Q: The binder covers a patch of strands and neighbouring loops on an Archaangiaceae protein, the Immunity MXAN-0049 protein domain-containing protein.

The target sequence is: MRILDRWALNDPIEGNGQELWHGKMTDGLPISVQQPAHIALYVPGRALDFSTNALSIPIIHGKVKALFEQLELNNQMQLFPITVEGQPEPYYVMNLLRVIRCIDDARCEEVAYRTIEDGYEDRIGEYRKVVGMRIDPSKVGETEIFRPWGWQTIIIVSERVKQALEEAGVTGTRFTEV

The starting 66-residue minibinder is: MSKDDKQILALFDFLGDGNYVLAVKPDPETGKPKAEAVPVEEAVKYIAFNFPPEEAKKAFRDFFAQ

Co-folded model of the target and the binder:
């Protein structure tokens, strides 16, 4: 079934030719990005203001950067310029700086944990499966955009951030309550 | 952010119709990661599994190649 009309992004490439690797982008650690950085299209299509590549590396239009600055979210992320193939408009790769242990296992419909039998021992104890995810909001504090510890391929935002993105007409996101 | 604020999972519009998102899950036959479209209202039921990055990337790219 062909139902895509939006672009699909490849991996970001730093100015030295190296891929900007997933493991450095989802652990909440500050990074540096050698400029000029570039990202090609894996599949051509309609550009989006907010999208990710296959490894949950977010690429955002300059209008989204401006919105996050207006919301005073700068200290929760790093933003690095990146050229998107075929796009003259400014885009940025976003590195989120907050990883929060906030998944409320007891309220989830189902959880399973990674064990040594699942492979990579440095990931033992993280989530292998989460169904019906629920978050303990008392763990989040003042953070408004972050990745949950142990399930760091996803992004959680406050209702304020969601509403701001929707009111600004930002394309490329969907939302559900957790 | 107060404990009264809702926590919102930000998802991505991979499919263009707004009703589905892309999830990477174990293939029930092989155990290897496979990307599938899931309804947006079911996203909290199907959160992507933590897979090695090269396996996740392959699953994502296989979805777009079909």
């Amino acid at each position: 079934m062909r139902i895509l009309d939006r672009w699909a992004l490849n991996d970001p490439i730093e100015g030295n030719g190296q891929e900007l690797w997933h493991g450095k982008m989802t652990d909440g650690l500050p990074i540096s990005v050698q400029q000029p950085a570039h990202i090609a299209l894996y599949v051509p299509g309609r550009a989006l203001d907010f999208s990710t590549n296959a490894l949950s590396i977010p690429i955002i239009h300059g209008k989204v950067k401006a919105l996050f600055e207006q919301l005073e979210l700068n200290n929760q992320m790093q933003l690095f310029p990146i050229t998107v193939e075929g796009q003259p408009e400014p885009y940025y790769v976003m590195n989120l700086l907050r990883v929060i242990r906030c998944i409320d296992d007891a309220r989830c419909e189902e959880v399973a944990y990674r064990t040594i039998e699942d492979g990579y021992e440095d990931r033992i104890g993280e989530y292998r499966k989460v169904v019906g995810m629920r978050i303990d909001p008392s763990k989040v504090g003042e953070t408004e955009i972050f990745r949950p510890w142990g399930w760091q391929t996803i992004i959680i935002v406050s209702e304020r951030v969601k509403q701001a993105l929707e009111e600004a007409g930002v394309t490329g996101t969907r939302f559900t309550e957790v | 952010m107060s404990k009264d604020d809702k926590q919102i999972l930000a998802l991505f519009d991979f499919l263009g119709d707004g009703n589905y998102v892309l999830a990477v899950k174990p293939d029930p036959e092989t155990g290897k990661p496979k990307a599938e479209a899931v309804p947006v209202e079911e996203a909290v039921k199907y959160i992507a599994f933590n897979f090695p990055p090269e396996e996740a990337k392959k699953a994502f790219r296989d979805f777009f190649a079909q």

How do they meet?

A: The binder's first strand pairs with the target backbone around Ile155 and Thr176, while its second helix lies against target Tyr42 and Leu55. All structures and outcomes here are computed predictions, not measurements. Each step is compared with the parent, the best design so far.

Q: What do A10E and P52V do together?

A: The design ranks worse. Binder Ala10, in the first strand, rests against target Ile155 and Phe175, whereas loop residue Pro52 has no consistent partner. The variant cannot be placed reliably. A charge in that nonpolar spot may be costly, but neither replacement is isolated.

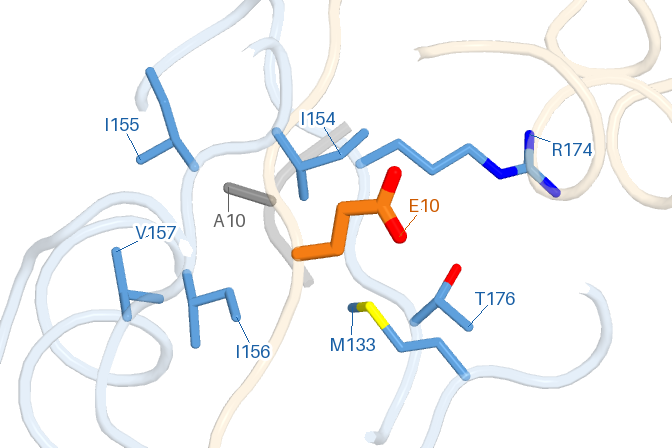
A10E near target Ile155 and Thr176, with the old side chain gray, the new one orange and target residues blue. Each close-up shows one of several predicted models, with close polar atoms joined by dashes; a bond that most other predictions lack is treated as absent in the text.

Q: And F49D?

A: It underperforms in silico. The binder's loop residue Phe49 leans on target Arg128 and Lys129. Aspartate might seem to suit those positive neighbours, but no dependable binding mode emerges, perhaps because their long carbon chains need a nonpolar partner.

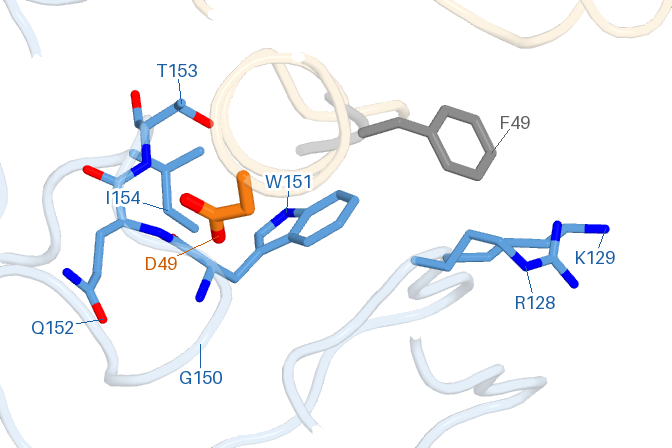
F49D laid onto the parent's pose, near target Arg128 and Lys129.

Q: What about A56V with F60H?

A: The modelled interface improves, making this the parent. In the binder's second helix, Val56 settles against target Leu55, which alanine only grazed. His60 keeps phenylalanine's contact with target Ala54 but not Asn53. Fuller nonpolar packing may outweigh the salt bridges lost elsewhere, though the credit belongs to the pair.

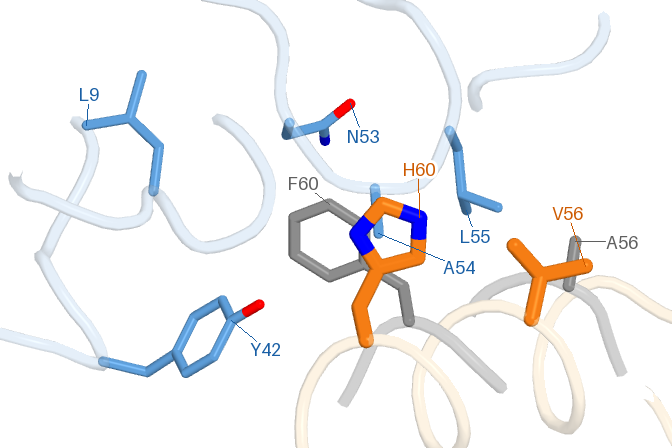
F60H and A56V beside target Asn53, Ala54 and Leu55.

Q: How does A10V with I47M fare?

A: It ranks about the same, so the parent stays. In that parent the strand has slipped by a residue, pairing binder Ala10 with target Thr176. Val10 returns to target Ile155 and also touches Val157 and Phe175. In a binder loop, Met47 only skims target Trp151, where isoleucine met both Trp151 and Ile154. A gain and a loss may cancel.

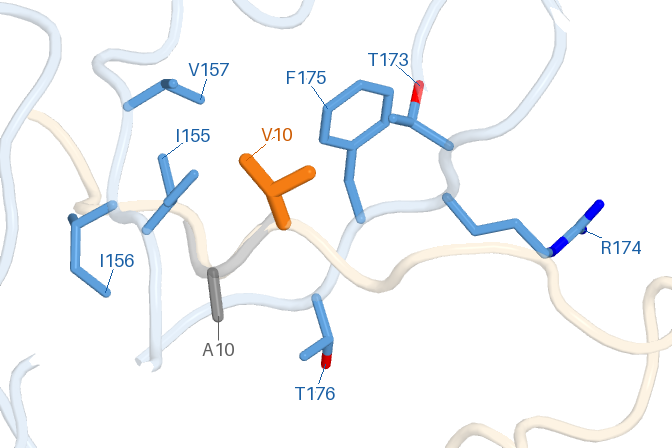
A10V among target Ile155, Val157, Phe175 and Thr176.

Q: What happens with F14Q?

A: The calculation favors it, and it is carried forward. In the loop after the binder's first strand, glutamine gives up phenylalanine's contact with target Leu4 but adds hydrogen bonds to Arg174 and the Gly172 backbone. The backbones of binder Gly16 and Asp17 also engage that arginine, so a polar network probably suits this spot better than a ring.

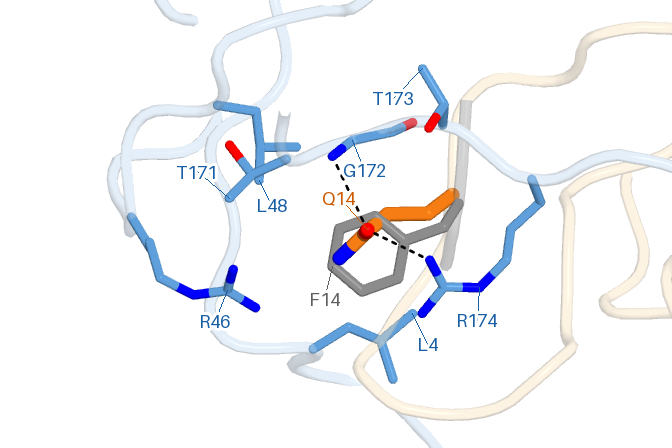
F14Q beside target Leu48, Gly172 and Arg174.

Q: And F49L?

A: The ranking hardly moves, and phenylalanine stays. Leucine only brushes target Arg128, Lys129 and Trp151. Given the aspartate result, nonpolar character may matter more here than close packing.

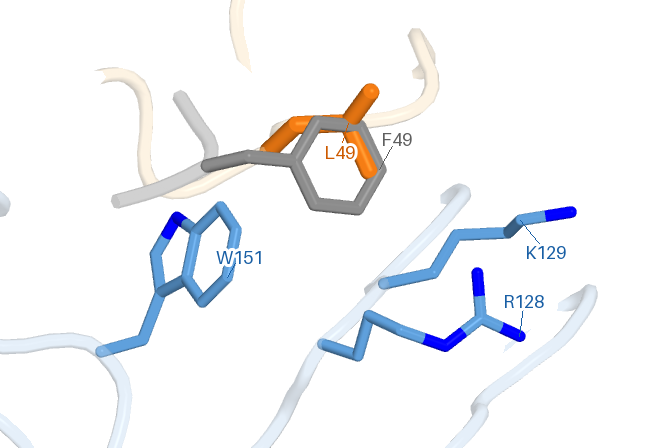
F49L near target Arg128, Lys129 and Trp151.

Q: What does A10W do?

A: The modelled interface deteriorates sharply. The backbone pairing moves from target Thr176 to Arg174, tryptophan meets Phe175, and the binder shifts, its Gln7 and Ile8 losing their backbone pairing. The ring is probably too bulky for the parent's strand alignment.

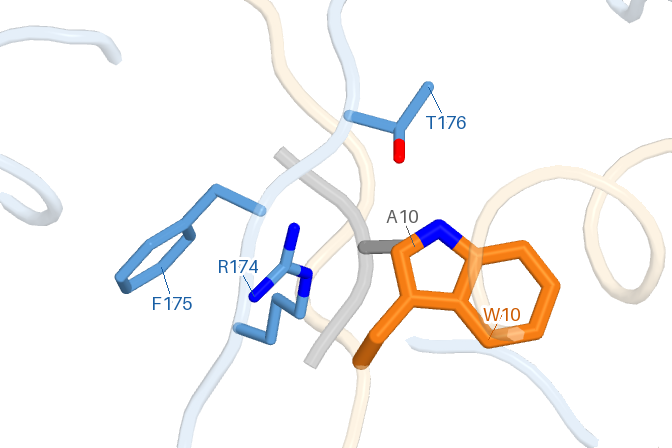
A10W near target Arg174, Phe175 and Thr176, with the old binder laid onto the new pose.

Q: How about L11K?

A: It ranks far worse. Binder Leu11 pairs with the backbone of target Ile155 and fills a largely hydrophobic pocket that includes Phe50, Val157 and Phe175. Lysine loses all this and lies loosely near Thr173, presumably because burying its charge is too costly.

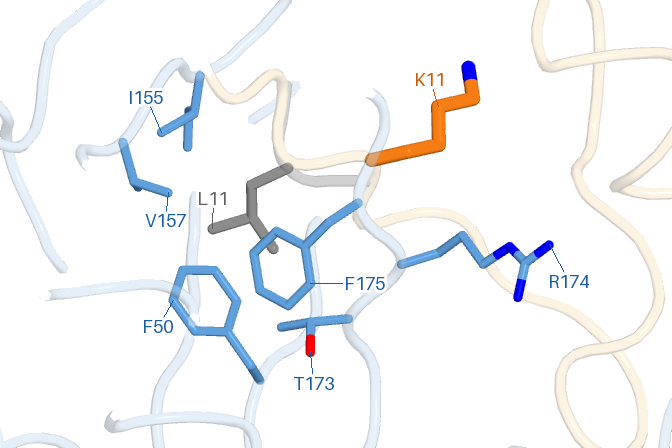
L11K with target Phe50, Ile155, Val157 and Phe175.

Q: What follows from A10L with D17E?

A: The pair is disfavored by the calculation. Binder Leu10 keeps the pairing with target Thr176 and adds contacts with Ile154, Ile156 and Val178. In the binder's loop, Glu17 loses aspartate's salt bridge to target Arg46 and its backbone hydrogen bond to Arg174. Either those losses or the extra bulk could be responsible.

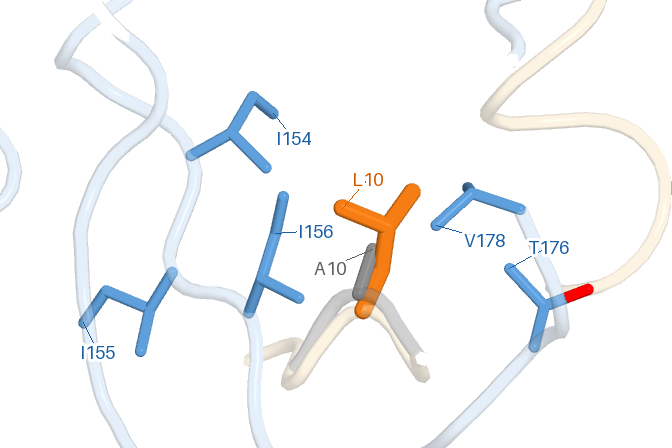
A10L beside target Ile154, Ile156, Thr176 and Val178.

Q: And V44W?

A: This step ranks below the parent. Val44, in the binder's first helix, makes a backbone hydrogen bond with target Gly132. Tryptophan loses it while spreading over target Val131, Met133, Ile154 and Val178. Touching more surface does not guarantee a better prediction.

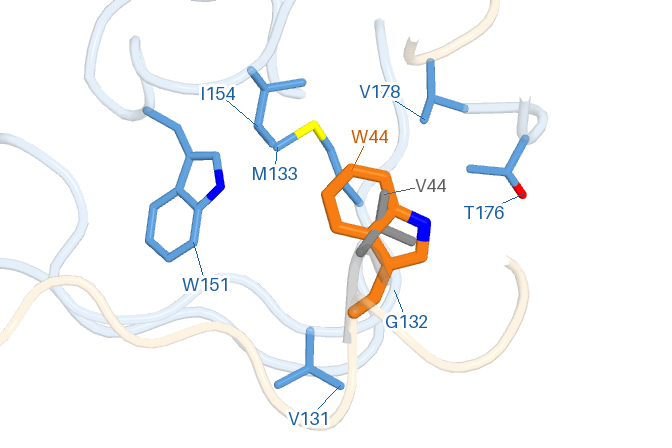
V44W among target Val131, Gly132, Met133 and Ile154.

Q: What does F64Y change?

A: The result is essentially level, and the replacement is not kept. Either ring on the binder's second helix lies against target Ala8, Tyr42 and Val43, so the hydroxyl appears to add nothing.

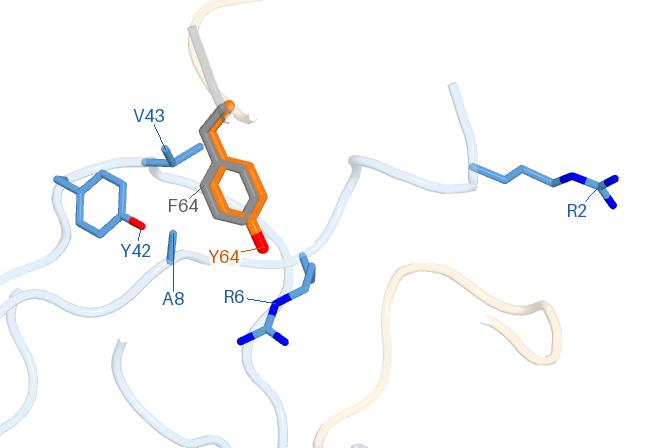
F64Y beside target Ala8, Tyr42 and Val43.

Q: How about L9F with N50P?

A: The calculation has no clear preference, so the parent stands. Binder Phe9 retains leucine's strand contacts and adds target Glu177. In the binder's loop, Pro50 rests on target Arg114, Arg128 and Trp151, where asparagine made only glancing contact. The contacts do not explain the lack of gain.

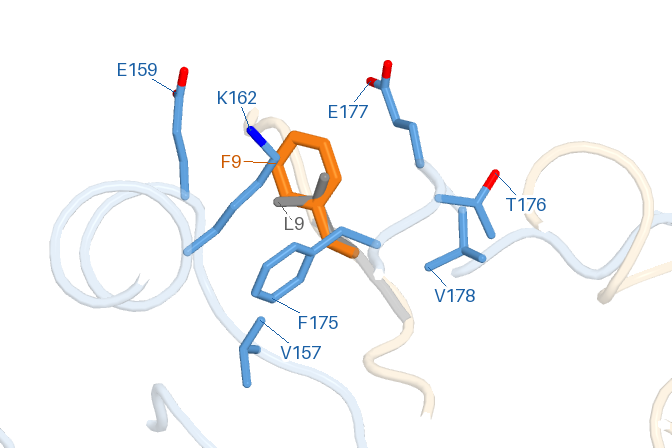
L9F near target Glu159, Lys162, Phe175 and Glu177.

Q: And L9Q with R61P?

A: This variant underperforms badly in silico. Binder Leu9 lay against target Glu159, Lys162 and Phe175, while Arg61 touched target Tyr42 and hydrogen-bonded to Asn10. Now the binder's placement is uncertain. Glutamine may weaken the packing and proline may disrupt the second helix, but their effects cannot be separated.

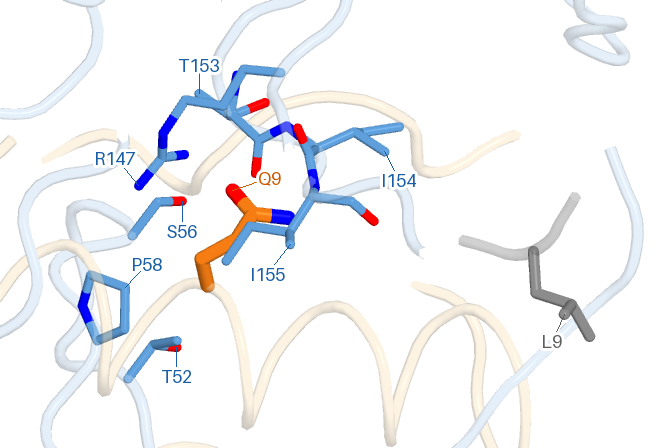
L9Q laid onto the parent's pose, with target Thr153, Ile154 and Ile155.

Q: What about V44P?

A: The modelled interface deteriorates. Proline touches target Thr176 but loses valine's hydrogen bond and contact with Gly132, and binder Asp17 loses its bond to target Arg174. Lacking a backbone NH, proline may unsettle the first helix.

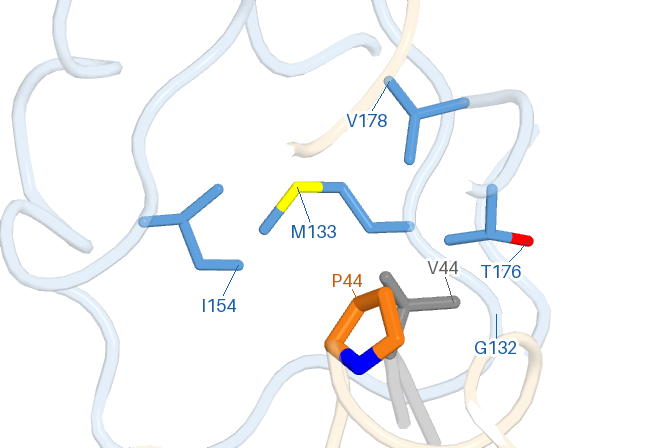
V44P near target Gly132 and Thr176.

Q: How does I47N fare?

A: It ranks far better and becomes the parent. Isoleucine touched target Val130 and Trp151, whereas asparagine sits against Trp151 and Thr153. Binder Val44 trades its backbone bond with target Gly132 for one to Trp151 and gains Met133, while binder Gln7 adds a hydrogen bond to target Glu159. The polar residue may let this loop and the adjoining helix seat better.

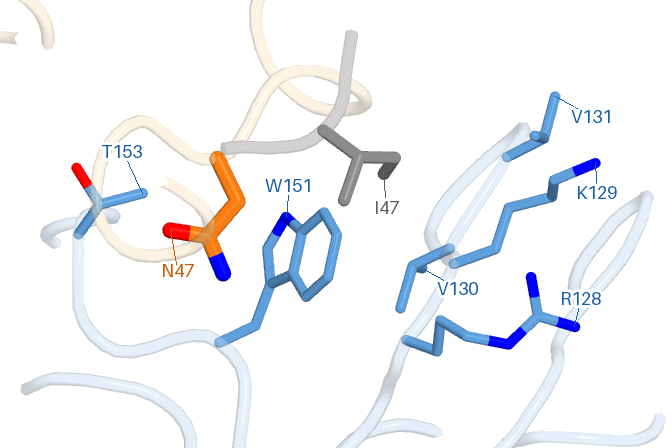
I47N beside target Val130, Trp151 and Thr153.

Q: And A10D?

A: It is disfavored by the calculation. Aspartate keeps the pairing with target Thr176 but puts a charge against Ile154 and Val178, probably a poor match. Binder Gln7 also loses its added hydrogen bond, and Ile8 leaves target Pro137.

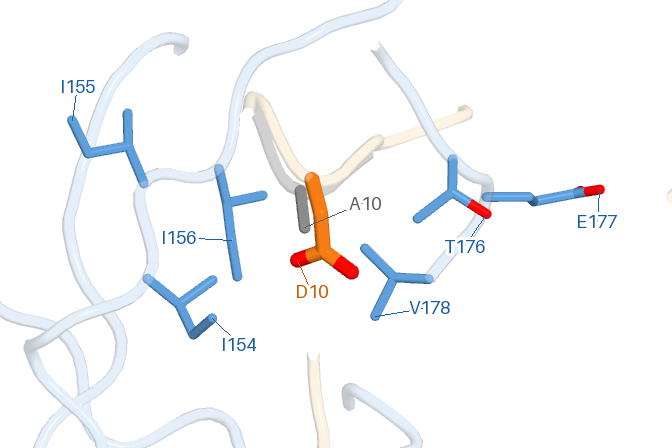
A10D beside target Ile154, Thr176 and Val178.

Q: Which design is best overall?

A: The one carrying F14Q, I47N, A56V and F60H, which ranks far better than the start and has a confidently predicted interface.

Its sequence is: MSKDDKQILALFDQLGDGNYVLAVKPDPETGKPKAEAVPVEEAVKYNAFNFPPEEVKKAHRDFFAQ

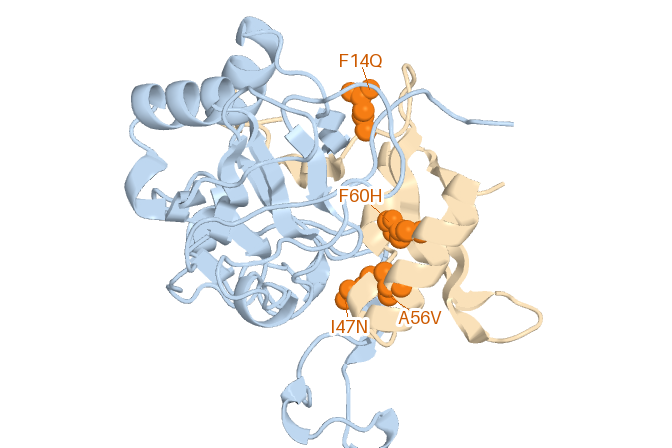
The whole final complex, with the target pale blue, the binder pale orange and side chains that differ from the start as orange spheres.

Q: What does this target want from a binder?

A: The predictions favor a backbone-paired strand, with binder Leu11 in the hydrophobic pocket, a sizeable nonpolar residue at 9 and a small, uncharged one at 10. In the binder's loops they favor glutamine at 14 for hydrogen bonds to target Gly172 and Arg174, asparagine at 47 beside target Trp151, and a nonpolar residue at 49. In its helices they favor Val44, Val56 together with His60, and an aromatic ring at 64.

For predicted binding, avoid charge at 10 or 11, aspartate at 49, tryptophan at 10 or 44, proline at 44, and the combination of Gln9 with Pro61.